# Design review: a nanobody against a Lactococcus mRNA interferase

This site on the mRNA interferase from Lactococcus posed a mixed chemical problem: a binder had to cover hydrophobic side chains set among lysines and an arginine, while satisfying exposed backbone groups along strands and loops.

Target sequence: MTQIKQGDIIIANLNPKQGHEQQGFRPLLVLSNDIVDQYSNVVIVAPISSTERRLPLYIDLPKNLKTNGVVLLDQLTTIDYRSRGAKKAEAVSKEFLQEVLDVAQRIFKI

Starting nanobody: QVQLQESGGGLVQAGGSLRLSCAASGRTDSIKIMGWFRQAPGKEREFVAAVFLNTDITYNADSVKGRFTISRDNAKNTVSLQMNSLKPEDTAVYYCAASLVEETNIALFKYWGQGTQVTVSS

This is the structural model for those sequences.
């Protein structure tokens, strides 16, 4: 049984529409630590996009990953990944994860 | 810039099996997802299955989960759809599709095959 952990890139349906909407599975980077999942059964994720647009809260993924794109830290979302068909694609390095988390923490500073 | 060619459709009795293939040619190095959609008479085109080519992660629509399996050929830009335990409700034109974006939203699939008919008799 594969547990989803902080630093995993997963593929899941981020915002499923009700009823008969199309399937919208896409890569997401898990940012929340394991305690959030343990206590609340959710994770906080940032979408990974192939956009060429760059904003200050966008972080390029390392080139050595299977997943390509840009982490969108201005679009953090809480998901119940168990109900959204999540599958683990890979994990980022602890060094890259720390870089992302450092930027994410700054979003909330005064 | 990408051409898709399906094969393997046909007539089969309920409970039977078929295997569809789709070969991609042209500028295939930019393809992120290959998949299958289907359209029954009088209905909208719907998602069936997809594979994310960089990770080999696959998804199936709920209506075919456990019965259909999408797979890819490592040496070729070919995906296959193995369809088992077929039901009359599976009767449709099946389309191979490809996307340059890592999201299975039908609106983001730019390349489509001509379609192949699958008919399941009761």
């Amino acid at each position: 049984m594969t547990q989803i952990k902080q630093g995993d890139i997963i593929i899941a349906n981020l915002n499923p529409k009700q009823g008969h909407e199309q399937q919208g599975f896409r890569p997401l980077l898990v940012l929340s630590n394991d305690i959030v999942d343990q206590y609340s059964n959710v994770v906080i994720v940032a979408p990974i996009s192939s956009t060429e647009r760059r904003l200050p809260l966008y972080i390029d993924l390392p080139k050595n990953l299977k997943t390509n794109g840009v982490v969108l830290l201005d679009q953090l979302t809480t998901i119940d990944y168990r109900s959204r068909g999540a599958k683990k694609a890979e994990a980022v390095s602890k060094e890259f994860l720390q870089e992302v988390l450092d930027v994410a923490q700054r979003i909330f500073k005064i | 810039q990408v051409q898709l060619q399906e094969s393997g459709g046909g007539l089969v009795q309920a409970g039977g099996s078929l295997r569809l293939s789709c070969a991609a040619s042209g500028r295939t190095d930019s393809i992120k997802i290959m998949g299958w959609f289907r359209q029954a008479p009088g209905k909208e085109r719907e998602f069936v299955a997809a594979v994310f080519l960089n990770t080999d992660i696959t998804y199936n629509a709920d209506s075919v989960k456990g019965r259909f399996t999408i797979s890819r050929d490592n040496a070729k830009n070919t995906v296959s759809l193995q369809m088992n335990s077929l039901k009359p409700e599976d009767t449709a034109v099946y389309y191979c599709a490809a996307s340059l974006v890592e999201e299975t939203n039908i609106a983001l699939f730019k390349y489509w095959g001509q379609g192949t008919q699958v008919t399941v008799s009761s």

Each candidate carried one nanobody mutation and was compared with the parent sequence, the best design at that point. Numbering is sequential along each chain. All structures, and every gain, loss or lack of change, were estimated by computation rather than measured.

## E103T

Threonine replaced CDR3 residue E103, which lay against target G24 and formed a salt bridge with R26. The candidate ranked lower. T103 hydrogen-bonded to the target's Q23 backbone, but the salt bridge disappeared and nanobody F47, T104 and N105 lost contacts with Q23, probably outweighing the new bond.

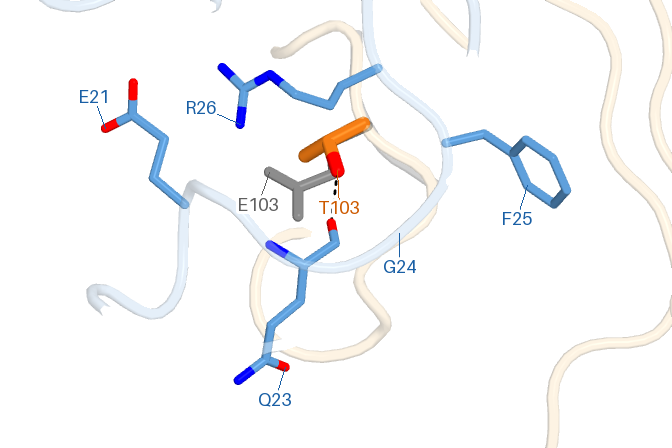
E103T near target Q23, G24 and R26, with the old side chain gray, the new one orange and target residues blue. Here and below, any dashes link polar atoms that lie close in one sampled model; the text follows the consensus of the predictions, so the two can differ.

## I106T

I106 in CDR3, which only grazed target Q22, became threonine. Predicted binding was essentially unchanged. T106 hydrogen-bonded to target Q23 and nanobody D62 to target Q22, but T104 and N105 lost their bonds to the Q23 backbone, suggesting an even trade.

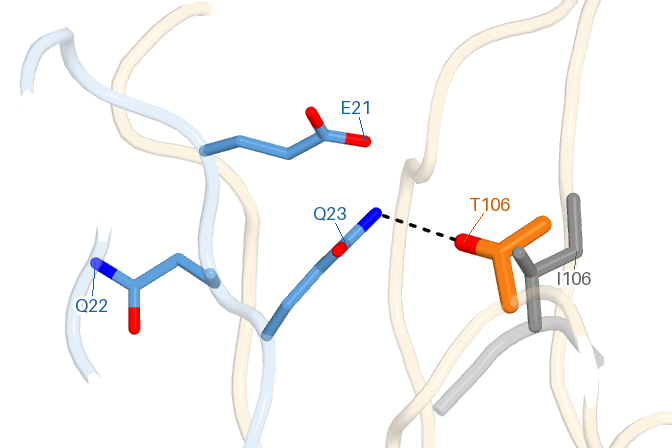
I106T beside target E21, Q22 and Q23.

## I57G

Glycine replaced CDR2 residue I57, which rested against target I11, K87 and A89. By the model, this candidate was far less likely to bind. It could not be placed reliably on the target, plausibly because glycine removed hydrophobic packing and loosened the backbone.

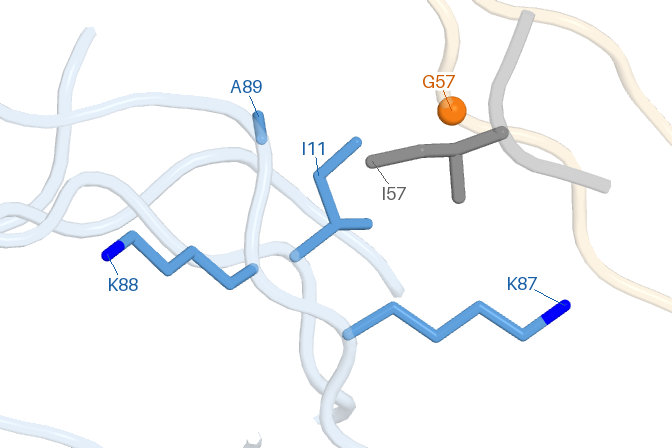
I57G with target I11, K87 and A89.

## T58W

T58 in CDR2, whose backbone hydrogen-bonded to target K87, was changed to tryptophan. The ranking stayed about level. W58 kept that bond, which does not require a particular side chain.

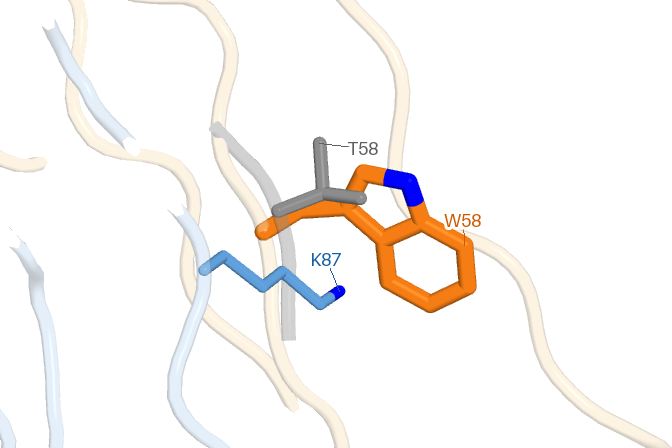
T58W beside target K87.

## E102M

Methionine took the place of E102, a CDR3 residue lying against target P27. The modelled interface improved, and E102M entered the parent sequence. M102 touched both P27 and T67 on the target, and nanobody V101 gained contact with target S50, although E103 lost its contact with target G24. A flexible, nonpolar side chain probably suited the proline ring and threonine methyl better than a carboxylate did.

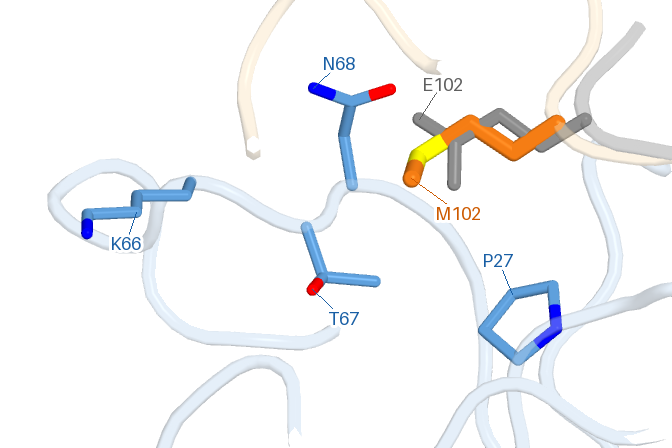
E102M near target P27 and T67.

## E103A

E103, still salt-bridged to target R26, was shortened to alanine. The mutation was predicted to impair binding. A103 only brushed target F25 and R26. Together with the threonine result, this suggested that the charge pair was valuable.

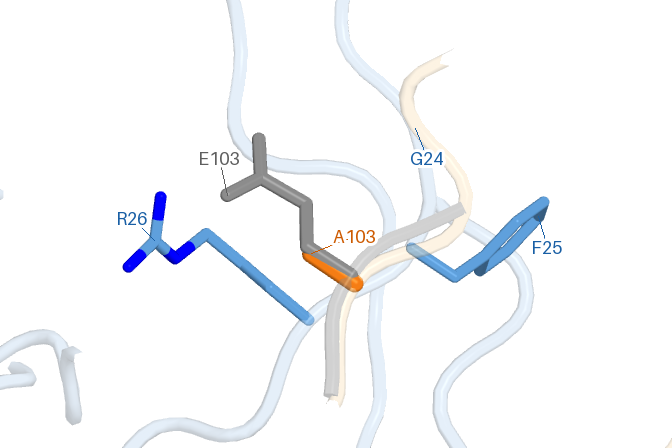
E103A with target G24, F25 and R26.

## Y59W

Y59 in CDR2 hydrogen-bonded to the target backbone at I11 and G85 and touched I11, F25 and K87. With tryptophan there, the modelled interface deteriorated sharply. W59 kept the packing partners but lost both hydrogen bonds. Its larger ring may have crowded those backbone groups without satisfying them.

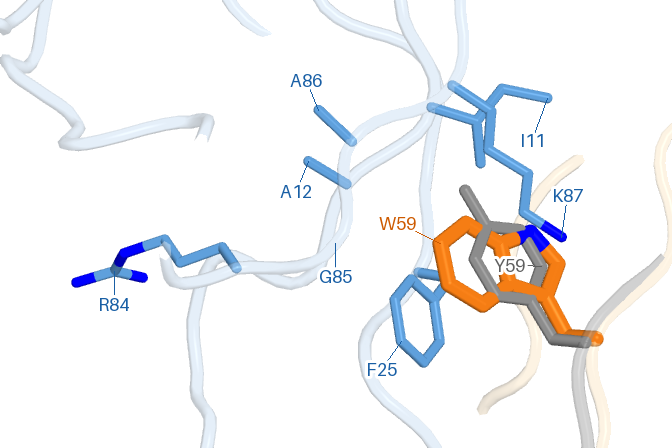
Y59W among target I11, F25, G85 and K87.

## V101I

V101 in CDR3, in contact with target S50, became isoleucine. The candidate ranked about the same. I101 also met S50, and its extra carbon apparently found nothing further to cover.

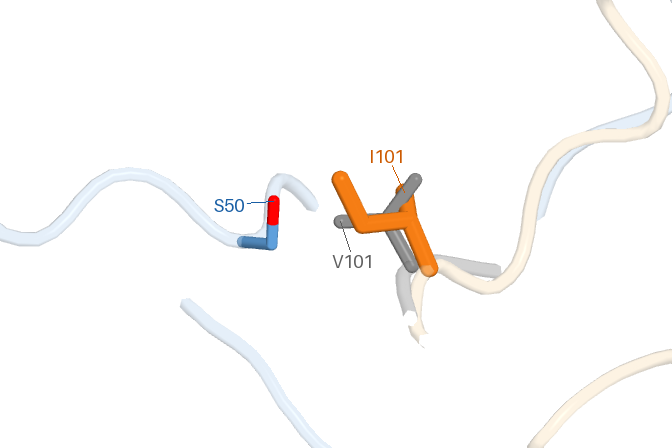
V101I beside target S50.

## K32P

Proline replaced CDR1 residue K32, which made only glancing contact with target N68. This was predicted to weaken binding greatly. P32 had no persistent target contact. Elsewhere, nanobody N54 and V101 lost packing against target K66 and S50, while M102 exchanged target T67 for I48 and S49. Proline's backbone constraint may have displaced the neighbouring loops.

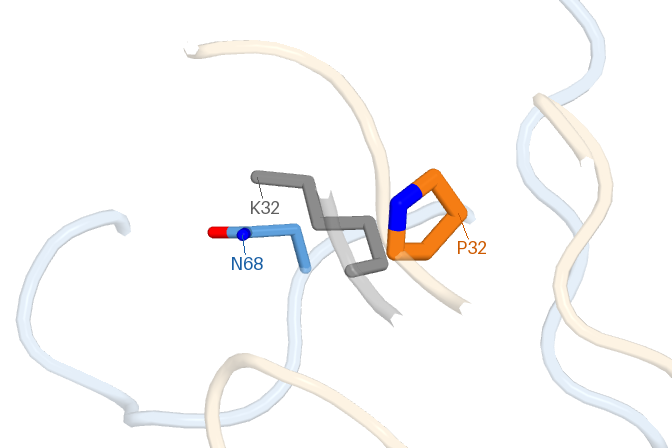
K32P near target N68.

## T55P

T55 in CDR2, lightly touching target I11, K66 and A89, was mutated to proline. The model judged this candidate less likely to bind. P55 settled against K66 and A89, but nanobody N54 lost its bond to the K66 backbone and I57 lost contact with I11. The rigid ring probably distorted CDR2.

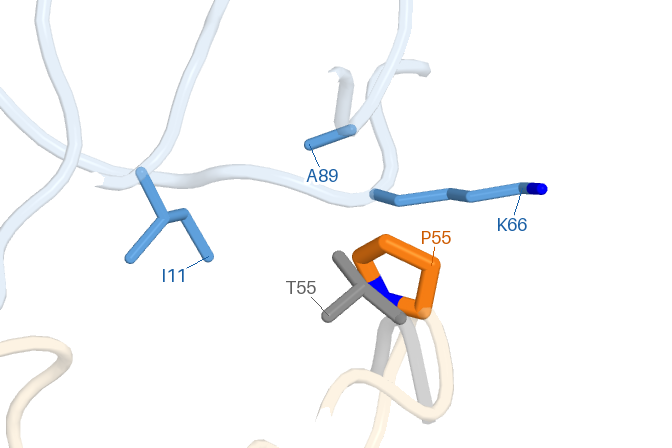
T55P with target I11, K66 and A89.

## Y59D

Aspartate replaced Y59, which bonded to the target's I11 and G85 backbone and lay against I11, F25 and K87. Predicted binding held roughly steady. D59 retained only the F25 contact, and nanobody framework residue F47 also reached F25. That may have compensated, though the contacts did not fully explain why so much loss was tolerated.

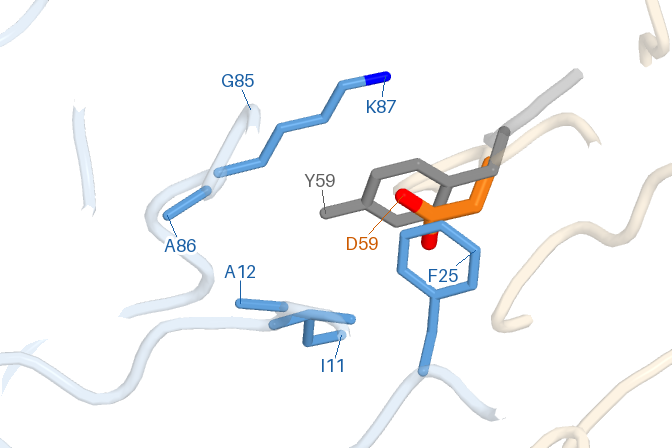
Y59D among target I11, F25, G85 and K87.

## T58S

T58, linked through its backbone to target K87, became serine. The modelled interface was about as good as before. The bond persisted, as it had with tryptophan, suggesting that side-chain size mattered little here.

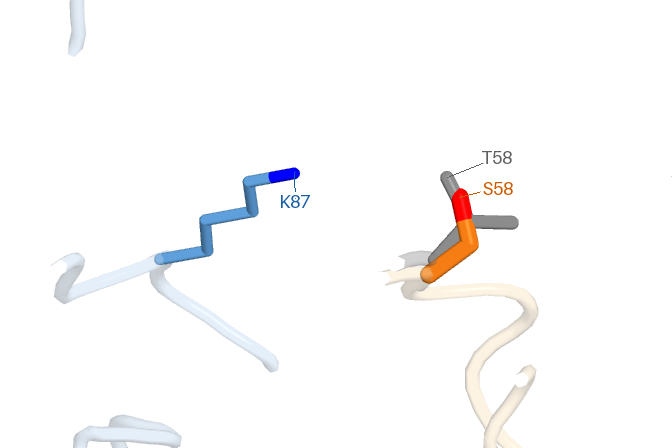
T58S beside target K87.

## I57R

Arginine was substituted for I57, which sat against target I11, K87 and A89. The candidate ranked far lower, and no dependable binding arrangement emerged. A long cation probably suited neither the nonpolar surface nor the nearby lysine. Like glycine, it removed a compact hydrophobic side chain.

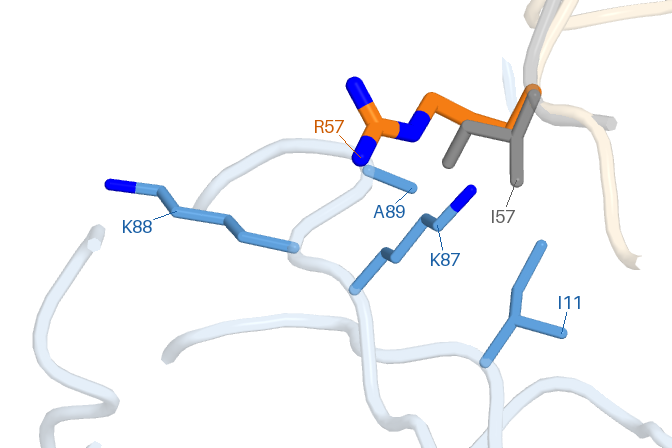
I57R with target I11, K87 and A89.

## F52I

F52 in CDR2, spanning target I11 and F25, was changed to isoleucine. The mutation was predicted to impair binding severely. I52 reached only I11, and nanobody N54 lost its bond to the target's K66 backbone. The broad aromatic ring seemed necessary to cover both hydrophobic residues.

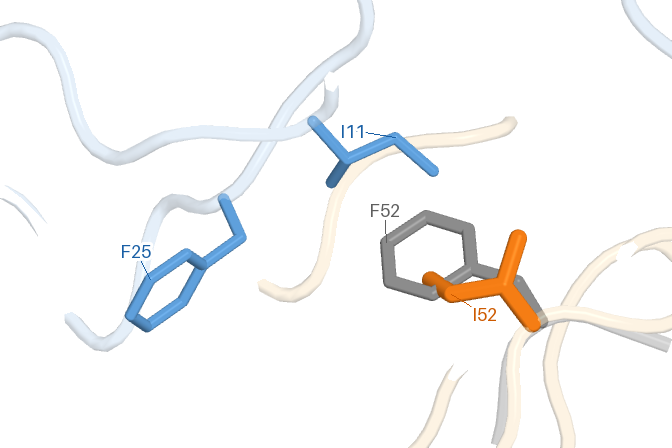
F52I beside target I11 and F25.

## T55V

Valine replaced T55, which only skimmed target I11, K66 and A89. This was predicted to strengthen binding, and T55V joined E102M in the parent sequence. V55 packed against K66 and A89, as proline had, but without costing its neighbours any contacts. Exchanging a hydroxyl for a methyl likely suited the alanine and the lysine's hydrocarbon stem while preserving the loop's shape.

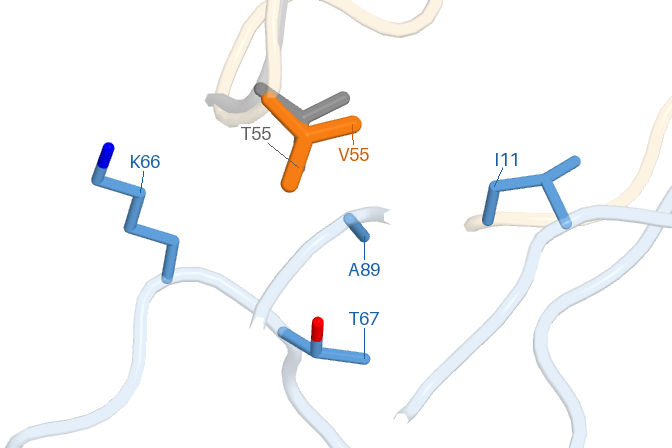
T55V with target I11, K66 and A89.

## Y59Q

Y59, still bonded to the target backbone at I11 and G85 and touching I11, F25 and K87, became glutamine. The candidate ranked higher and became the parent sequence. Q59 kept both hydrogen bonds and the F25 and K87 contacts, giving up packing against I11, while nanobody F47 gained contact with F25. The slim amide may have combined two advantages: room for F47, as with aspartate, and the backbone bonds that aspartate and tryptophan both lost.

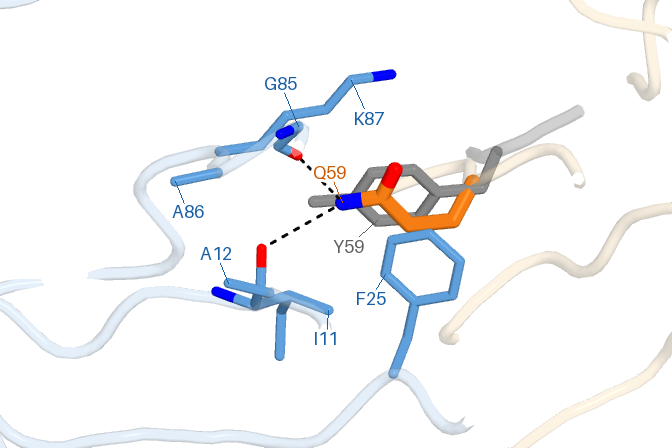
Y59Q among target I11, F25, G85 and K87.

## T104Y

Tyrosine replaced CDR3 residue T104, which hydrogen-bonded to the target's F25 backbone through both its own backbone and its hydroxyl. The modelled interface deteriorated greatly. Y104 kept the backbone pairing and leaned against F25, but lost the side-chain bond. A new bond from nanobody N54 to target N68 did not make up the difference. Threonine probably held its hydroxyl at a distance the much longer tyrosine could not match.

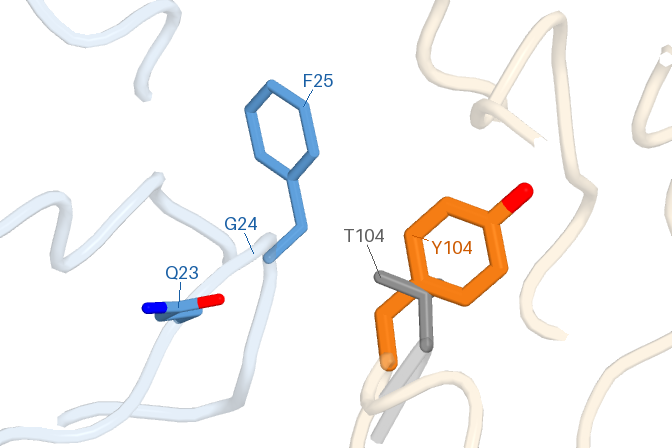
T104Y near target Q23, G24 and F25.

## E102M, T55V and Y59Q together

The best design carried these three mutations and ranked far higher than the starting nanobody, with a confidently predicted interface.

Final sequence: QVQLQESGGGLVQAGGSLRLSCAASGRTDSIKIMGWFRQAPGKEREFVAAVFLNVDITQNADSVKGRFTISRDNAKNTVSLQMNSLKPEDTAVYYCAASLVMETNIALFKYWGQGTQVTVSS

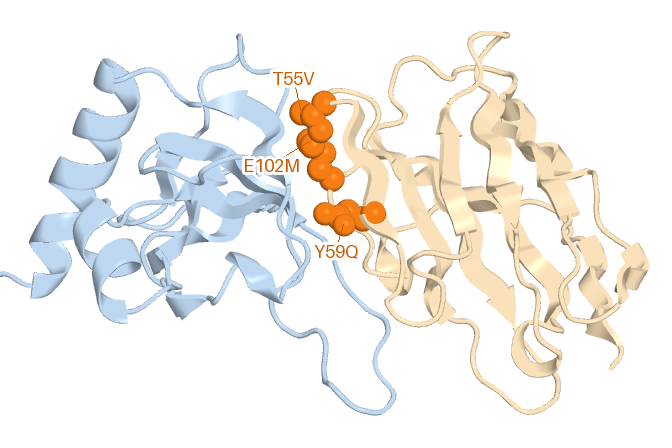
The final complex, with the target pale blue, the nanobody pale orange and the side chains of V55, Q59 and M102 as orange spheres.

The predictions favored a hydrophobic core in CDR2: aromatic F52 across target I11 and F25, aliphatic I57 against target I11, K87 and A89, and small, nonpolar V55 beside target K66 and A89. At nanobody position 59, they preferred a slender, neutral side chain able to hydrogen-bond to the target backbone. In CDR3, they favored nonpolar M102 over target P27 and T67, acidic E103 opposite target R26, and the short hydroxyl side chain of T104 at the target's F25 backbone.

Nanobody positions 58, 101 and 106 tolerated the substitutions tried without clear gain. The predictions disfavored proline at 32 or 55, glycine or arginine at 57, loss of the ring at 52 or the charge at 103, and added bulk such as tryptophan at 59 or tyrosine at 104.